The surface that this binder covered was mostly helical: a strip of leucine, isoleucine and methionine side chains, bordered by polar and charged residues and a neighboring loop. It belonged to a Clostridium protein annotated as a putative DNA-invertase from lambdoid prophage Rac.

Target sequence: MIYGYMRISTKKEKQTTDRQKITLETYAKGNKFKFDKIVEERVSGAVIAEKREVYSDLKAKTLRKNDILIITDLDRLGRDADDIISELKELKSRGIRVIALDIPYMNKWQKLMDSSLYNMIIDIVITLKAHMAQQEREKMVERIN

The starting design was an 80-residue minibinder that met the target with two helices: MSEEEKRRRREERKRKLREFAEIAKATISSRVSKFLRALKEREGGGDEEVKEEEKELREFARELLKDSIKEYLELLKRLE

Predicted complex (target, then binder):
């Protein structure tokens, strides 16, 4: 099953929604598949993934092992690097593939069907995001001190 | 902010960026090399598809490294 998720800022108009939807549908058309469902959530990007009601419902009730979740940008998945890492790790542990169209090589549909190649790519992404999250935490400590 | 403080921040940013670039390059290179070794063992190296996959992965490695460094730079600027 192939699902799309769109997070739209509460401050943005329909035009922003249309761009994400067009991007997802163009990707599906170019790779000759159809989404089983595309869900939309209007919520601030500052809200952590756990508190995003539509996204949480998608994870709990719809996504299953071997399903594919497609998003236009990796930052649609969470508020910050720590949040995104937590989501990537959770979905990976459940056998759910996350495809972010803004990540190099993650837009090559046929290649991503090889689980070894996908696992390499997602592990690299997780590792690099972890270094970014560490920097964010170190800066926060410096400001407090 | 004094000119000395501005210069100190720029130098710290450069140092952090160089450190991240080394980590990212090592991470990407290691993972790609491991994948390619496993692929060649599975497919029997020298296969035309294996050679094309290697070319694509090396292009991927260069683009991902470049994009990651740019992303980290923007993060450092945002945190200043």

All structures and binding effects described here were inferred by computation, and none was observed in an experiment. Each candidate was made from, and compared with, the best design so far, called the reference. Below, residues numbered above 100 are the target's and the rest are the binder's.

The first candidate changed phenylalanine 35 to glutamine and tyrosine 72 to phenylalanine. Phe35, on the first helix, had rested against Ser116, Leu117 and Met120; Tyr72, on the second, had touched Met132 and hydrogen-bonded to Gln135. These substitutions left predicted binding about flat against the reference, which stayed in place. Gln35 kept the same neighbors and added a hydrogen bond to Ser116, while Phe72 kept its packing without the bond to Gln135. The tyrosine hydroxyl seemed dispensable, unless the changes offset each other.

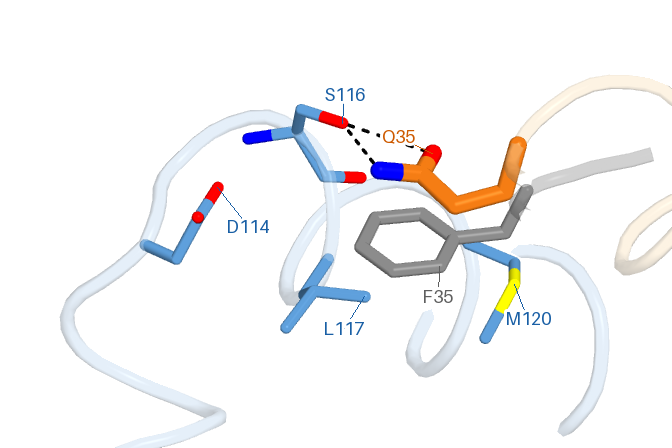
Phenylalanine 35 to glutamine beside Ser116, Leu117 and Met120, with the old side chain gray, the new one orange and target residues blue. These views use one predicted model apiece and draw its polar contacts as dashes; the text counts only contacts that most of the models share.

Next came arginine 31 to asparagine and glutamate 63 to aspartate. Arg31 had lain along Met120 and Ile124 and formed a salt bridge with Asp123, while Glu63 had only grazed Pro104. In this variant, predicted recognition of the target was better, and it became the reference. Asn31 touched just Ile124, Asp63 settled against Pro104, and elsewhere Thr27 reached Leu128 and Phe60 reached Ile124. Shorter side chains may have let the helices seat more closely, outweighing the lost salt bridge.

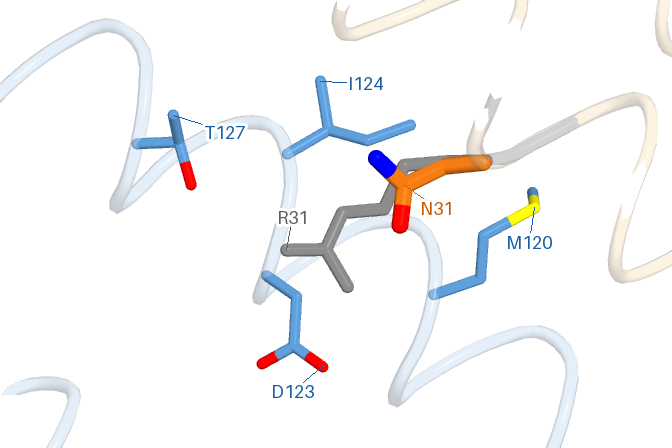
Arginine 31 to asparagine, with the target's Met120, Asp123, Ile124 and Thr127.

On the second helix, the following candidate changed aspartate 67 to lysine and leucine 79 to glutamine. Asp67 had scarcely reached Pro104; Leu79 had contacted Gln135, Glu136 and Lys139, with a backbone hydrogen bond to Arg143. With both substitutions made, modelled binding went up, and this became the reference, carrying Asn31 and Asp63 too. Lys67 met Ile103 and formed a salt bridge with Asp102, while Gln79 hydrogen-bonded to the side chain and backbone of Gln135. Either may have helped by giving a polar target group a complementary partner.

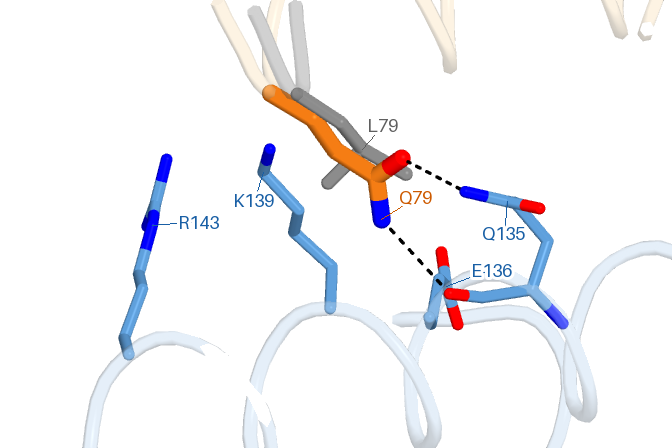
Leucine 79 to glutamine, with the target's Gln135, Glu136, Lys139 and Arg143.

Isoleucine 23 to asparagine and phenylalanine 35 to alanine altered the first helix, where Ile23 had touched His131 and Phe35 had covered Ser116, Leu117 and Met120. Computed binding, given this pair, dropped. Asn23 still met His131, but Ala35 only brushed Met120, and Val32 lost that methionine. Uncovering a hydrophobic patch was a likely cost, although the more polar residue at 23 could have contributed.

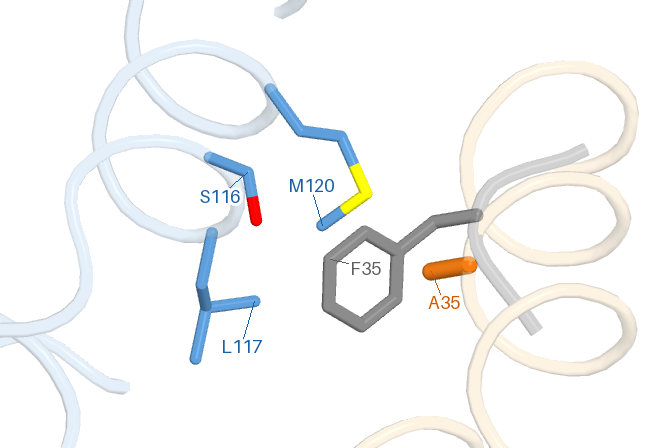
Phenylalanine 35 to alanine, with the target's Ser116, Leu117 and Met120.

Phenylalanine 35 to leucine, over that same patch, was paired with leucine 64 to phenylalanine, where Leu64 had sat against Pro104 and Leu128. The thing to know about this pair was that it greatly weakened the predicted interaction. Leu35 lost Ser116, while Phe64 added Ile103, Ile124 and Val125. The ring may have crowded a space suited to leucine; touching more residues need not mean fitting better.

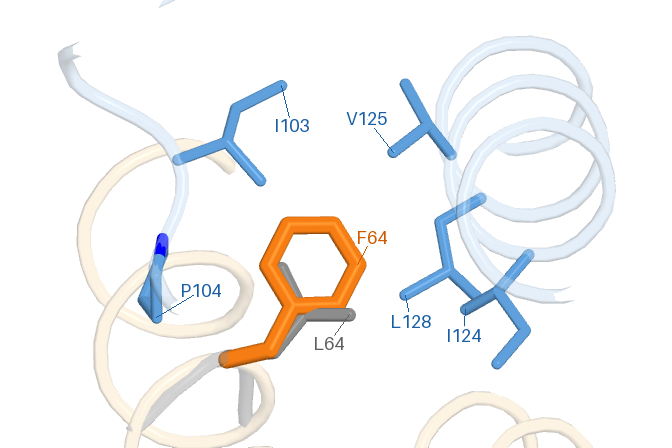
Leucine 64 to phenylalanine among the target's Ile103, Pro104, Ile124, Val125 and Leu128.

Another candidate changed threonine 27 to proline and glutamate 53 to alanine. Thr27 had contacted Thr127 and Leu128, and Glu53 had made a hydrogen bond to Tyr105 and a salt bridge with Lys111. Predicted binding was far down against the reference. Pro27 retained only Thr127, Ala53 had no lasting contact, and the far end of the second helix lost contacts with Met132 and Gln135. Proline, lacking a backbone amide hydrogen, may have distorted the first helix, compounding the loss of the glutamate's bonds.

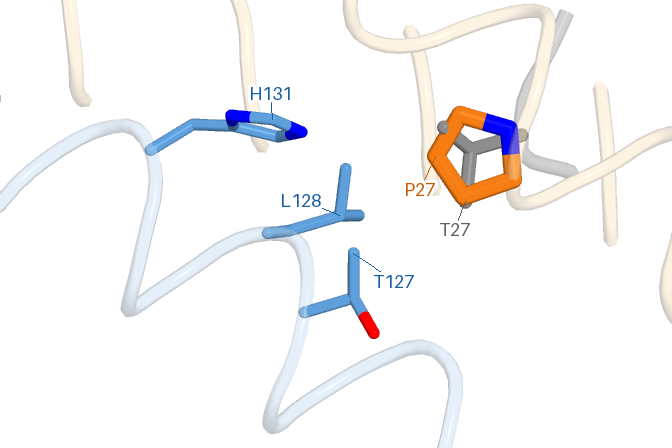
Threonine 27 to proline, with the target's Thr127, Leu128 and His131.

Leucine 64 to isoleucine came with serine 68 to tyrosine. Leu64 had touched Pro104 and Leu128, whereas Ser68 had only skimmed Leu128 and Met132. In this variant, modelled recognition was essentially intact, and the reference was kept. Ile64 lost Leu128, but Tyr68 spread across Leu128, Lys129 and Met132, so a gain at one position may have balanced a loss at the other.

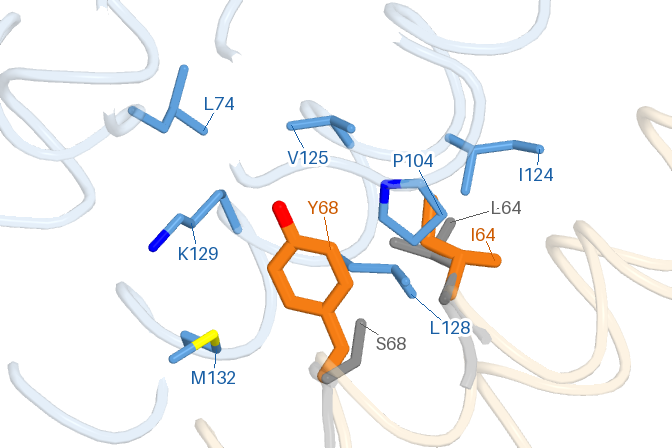
Serine 68 to tyrosine and leucine 64 to isoleucine near the target's Pro104, Leu128, Lys129 and Met132.

Then came phenylalanine 60 to tyrosine and leucine 75 to glutamate. Phe60 had nestled among Pro104, Tyr105, Ile121 and Ile124, and Leu75 had lain against Met132, Gln135 and Glu136. When both were made, expected binding went down sharply. The binder adopted a different placement, with Tyr60 at Leu128 and His131 and Glu75 at Met120. A hydroxyl in a hydrophobic site, or a negative charge beside Glu136, could have disfavored the original arrangement.

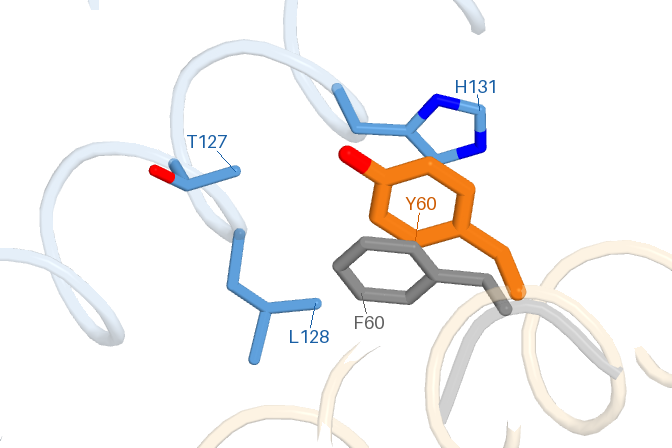
Phenylalanine 60 to tyrosine near the target's Thr127, Leu128 and His131, with the old binder overlaid on the new placement.

Phenylalanine 60 to tyrosine was also tried with phenylalanine 35 to leucine, replacing the rings that had contacted Ile121 and Leu117, respectively. Predicted binding, given these substitutions, dropped steeply. Leu35 kept its neighbors, but Tyr60 left Pro104, Ile121 and Ile124, staying by Tyr105 and hydrogen-bonding to Lys108. That bond probably repaid little of the lost packing, though a cost from Leu35 could not be excluded.

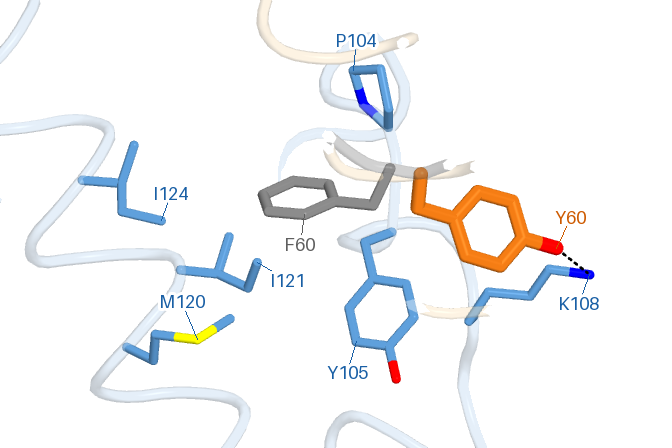
Phenylalanine 60 to tyrosine, with the target's Pro104, Tyr105, Lys108, Ile121 and Ile124.

The next candidate combined phenylalanine 20 to leucine with leucine 75 to arginine. Phe20 had touched His131 and Met132, and Leu75 had touched Met132, Gln135 and Glu136. Together, the substitutions severely weakened the computed interaction. No reliable placement emerged, so there were no new contacts to explain it. One possibility was that both disturbed the nonpolar cover around Met132.

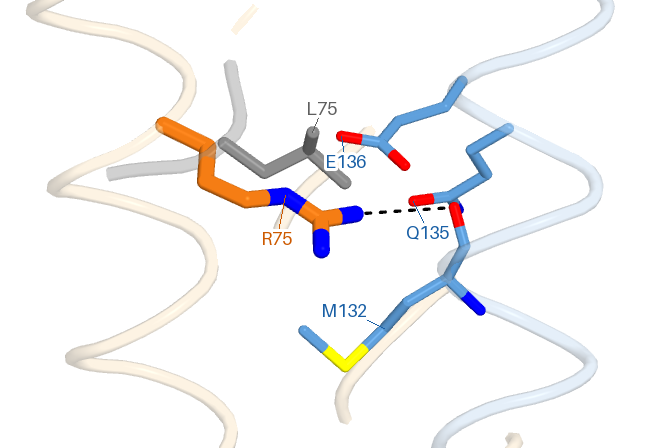
Leucine 75 to arginine, with the target's Met132, Gln135 and Glu136.

Threonine 27 to valine and glutamate 53 to methionine revisited the threonine beside Thr127 and Leu128 and the glutamate bonded to Tyr105 and Lys111. Predicted binding was roughly flat, leaving the reference unchanged. Val27, similar in shape to threonine, kept both neighbors, while Met53 found Leu117. The glutamate's bonds thus appeared replaceable, which cast suspicion on the earlier proline, although methionine supplied packing that alanine had not.

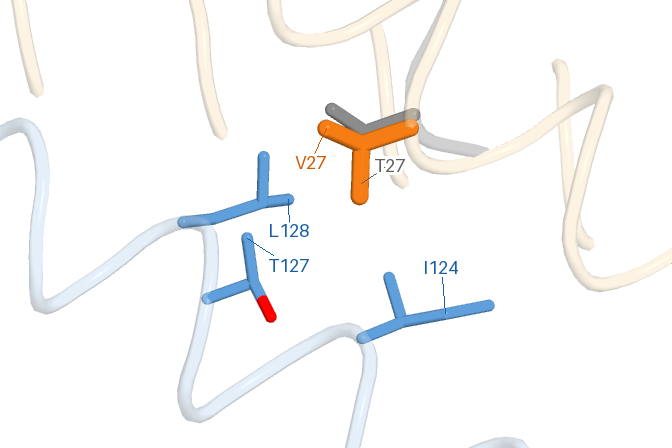
Threonine 27 to valine, with the target's Ile124, Thr127 and Leu128.

Phenylalanine 35 to arginine accompanied glutamine 79 to isoleucine. Phe35 had covered the Leu117 patch, and Gln79 had hydrogen-bonded to Gln135 and Arg143. In this variant, predicted recognition was about the same, and the reference stood. Arg35 still lay against Leu117 and Met120, adding a salt bridge with Asp114 and a hydrogen bond to Ser116. Ile79 touched Gln135 and Lys139 without hydrogen bonds. Polar gains at one end may have offset losses at the other.

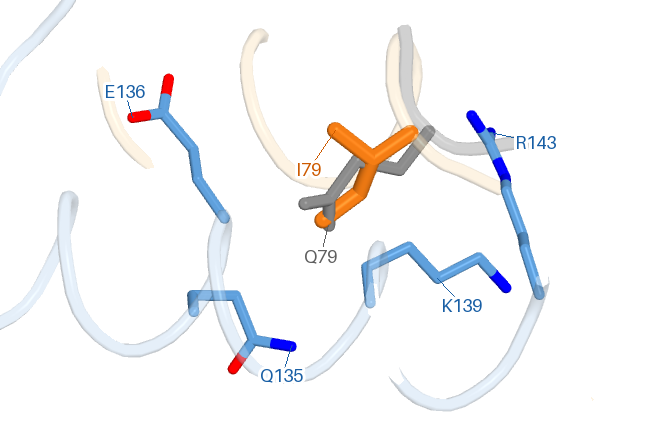
Glutamine 79 to isoleucine, with the target's Gln135, Lys139 and Arg143.

Leucine 57 to methionine was joined by tyrosine 72 to isoleucine. Leu57 had leaned on Tyr105, and Tyr72 on Met132 and Gln135. With these made, modelled binding went down a long way. Met57 added Leu117, and Ile72 kept its neighbors but lost the hydrogen bond to Gln135. Because Phe72 had lost that bond without evident harm, the missing ring seemed a likelier cause, though Met57 could also have been responsible.

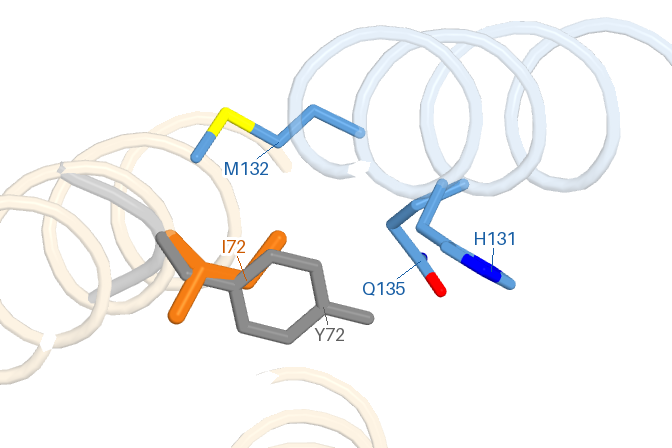
Tyrosine 72 to isoleucine, with the target's His131, Met132 and Gln135.

Leucine 57 to methionine then appeared with phenylalanine 60 to methionine. Both old residues had touched Tyr105, and Phe60 had also reached Pro104, Ile121 and Ile124. Computed binding, given both methionines, dropped heavily. Met57 again added Leu117, but Met60 held only Tyr105. A flexible chain apparently failed to span loop and helix as the ring had, although the effect of Met57 remained unresolved.

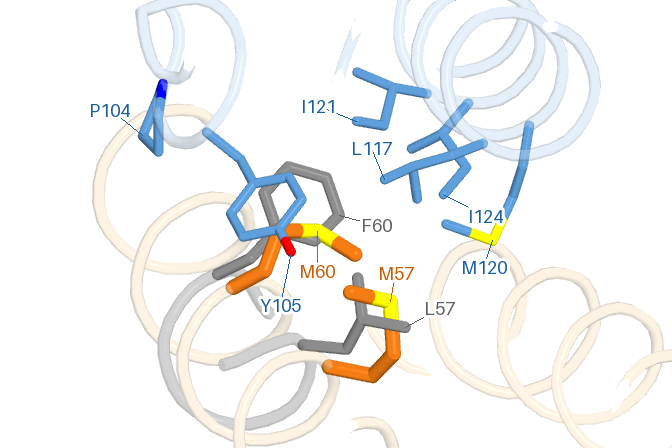
Phenylalanine 60 to methionine and leucine 57 to methionine, with the target's Pro104, Tyr105, Leu117, Ile121 and Ile124.

Phenylalanine 20 to tryptophan enlarged the residue against His131 and Met132, while leucine 64 to tryptophan enlarged the one against Pro104 and Leu128. The main point about this pair was that it left the predicted interaction much weaker. Trp20 added Leu128, and Trp64 added Ile103, Ile121, Ile124 and Val125, but Lys67 lost its salt bridge with Asp102. As with Phe64, extra bulk may have disturbed the fit beside the target's loop.

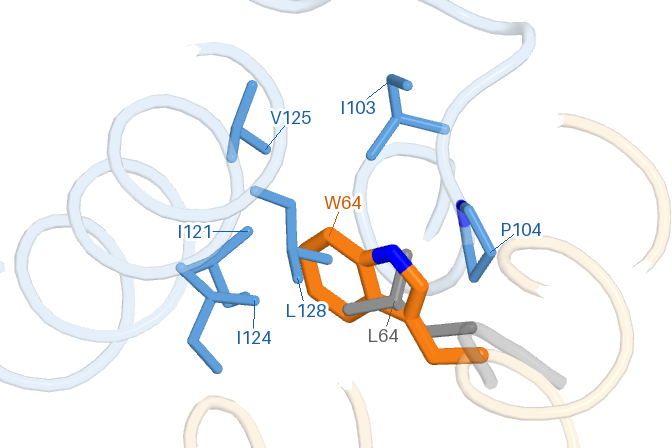
Leucine 64 to tryptophan among the target's Ile103, Pro104, Ile121, Ile124, Val125 and Leu128.

Asparagine 31 to glutamine and glutamate 56 to aspartate each altered side-chain length by one carbon. Asn31 had touched Ile124, and Glu56 had formed a salt bridge with Lys111. Expected binding was about level with the reference, which was retained. Gln31 still met Ile124, while Asp56 touched Tyr105 and paired with both Lys108 and Lys111. Preserved chemistry probably explained the tolerance; the added salt bridge brought no clear net gain.

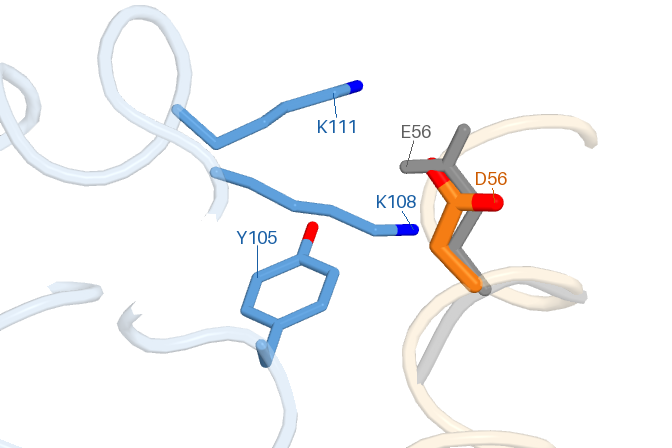
Glutamate 56 to aspartate, with the target's Tyr105, Lys108 and Lys111.

Alanine 24 to serine came with glutamate 71 to glutamine. Ala24 had lightly brushed Leu128; Glu71 had touched Met132 and formed a salt bridge with Lys129, while lying near the similarly charged Asp102. In this variant, modelled recognition was poorer. Ser24 remained marginal, and Gln71 only grazed Lys129 and Met132. Losing the salt bridge and packing plausibly cost more than relief from Asp102 returned.

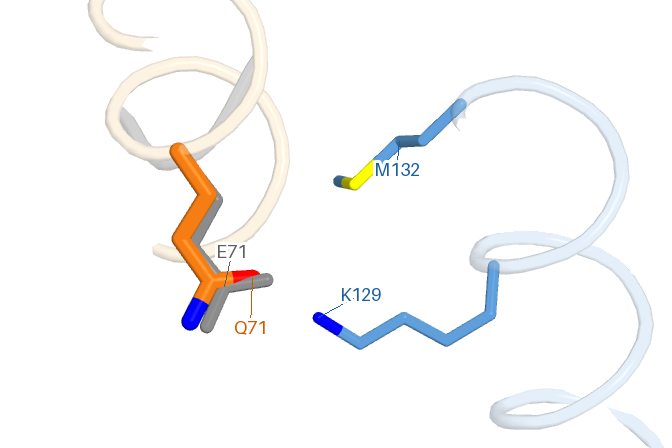
Glutamate 71 to glutamine, with the target's Lys129 and Met132.

Phenylalanine 60 to aspartate was combined with glutamine 79 to tryptophan. Phe60 had occupied the site between Tyr105 and Ile124, and Gln79 had bonded to Gln135 and Arg143. When these substitutions were made, predicted binding fell far below the reference. The binder could not be placed with confidence, leaving no contacts to interpret. A charge facing hydrophobic residues was a likely problem, though the bulky Trp79 may have added to it.

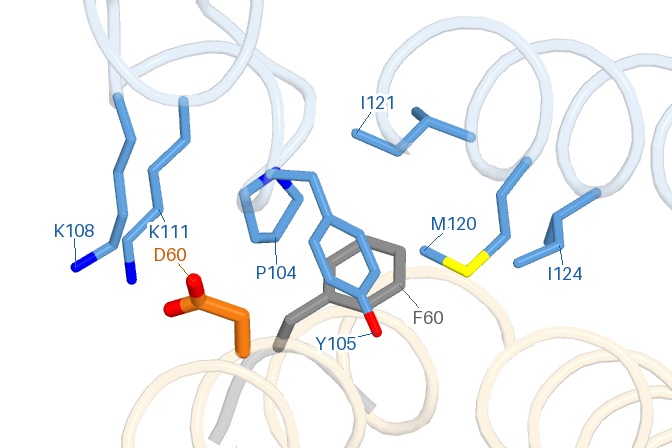
Phenylalanine 60 to aspartate, with the target's Pro104, Tyr105, Ile121 and Ile124.

The best design overall was the third candidate, carrying arginine 31 to asparagine, glutamate 63 to aspartate, aspartate 67 to lysine and leucine 79 to glutamine. It was predicted to bind far better than the start, with a confidently modelled interface.

Final sequence: MSEEEKRRRREERKRKLREFAEIAKATISSNVSKFLRALKEREGGGDEEVKEEEKELREFARDLLKKSIKEYLELLKRQE

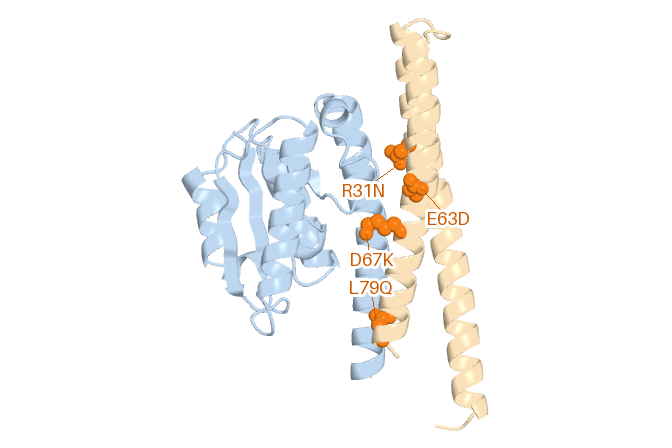
The whole final complex, with the target pale blue, the binder pale orange and side chains that differ from the start as orange spheres.

Because substitutions came in pairs, each position's preference remained an inference. The predictions favored a closely fitted hydrophobic center: phenylalanine at 60 between the target's loop and helix, a medium aliphatic residue at 64, and Phe20, Leu75 and an aromatic ring at 72 around Met132. Position 35 accepted phenylalanine, glutamine or arginine over Leu117 and Met120, and 27 accepted threonine or valine. At the margins, they favored an amide at 31, aspartate at 63, lysine at 67 facing Asp102, glutamate at 71 facing Lys129, an acid at 56 near Lys111, and glutamine at 79, where isoleucine was also tolerated. They disfavored candidates with proline at 27, alanine or leucine at 35, methionine at 57, a large aromatic at 64, a charge at 75, or any of the tested replacements for Phe60.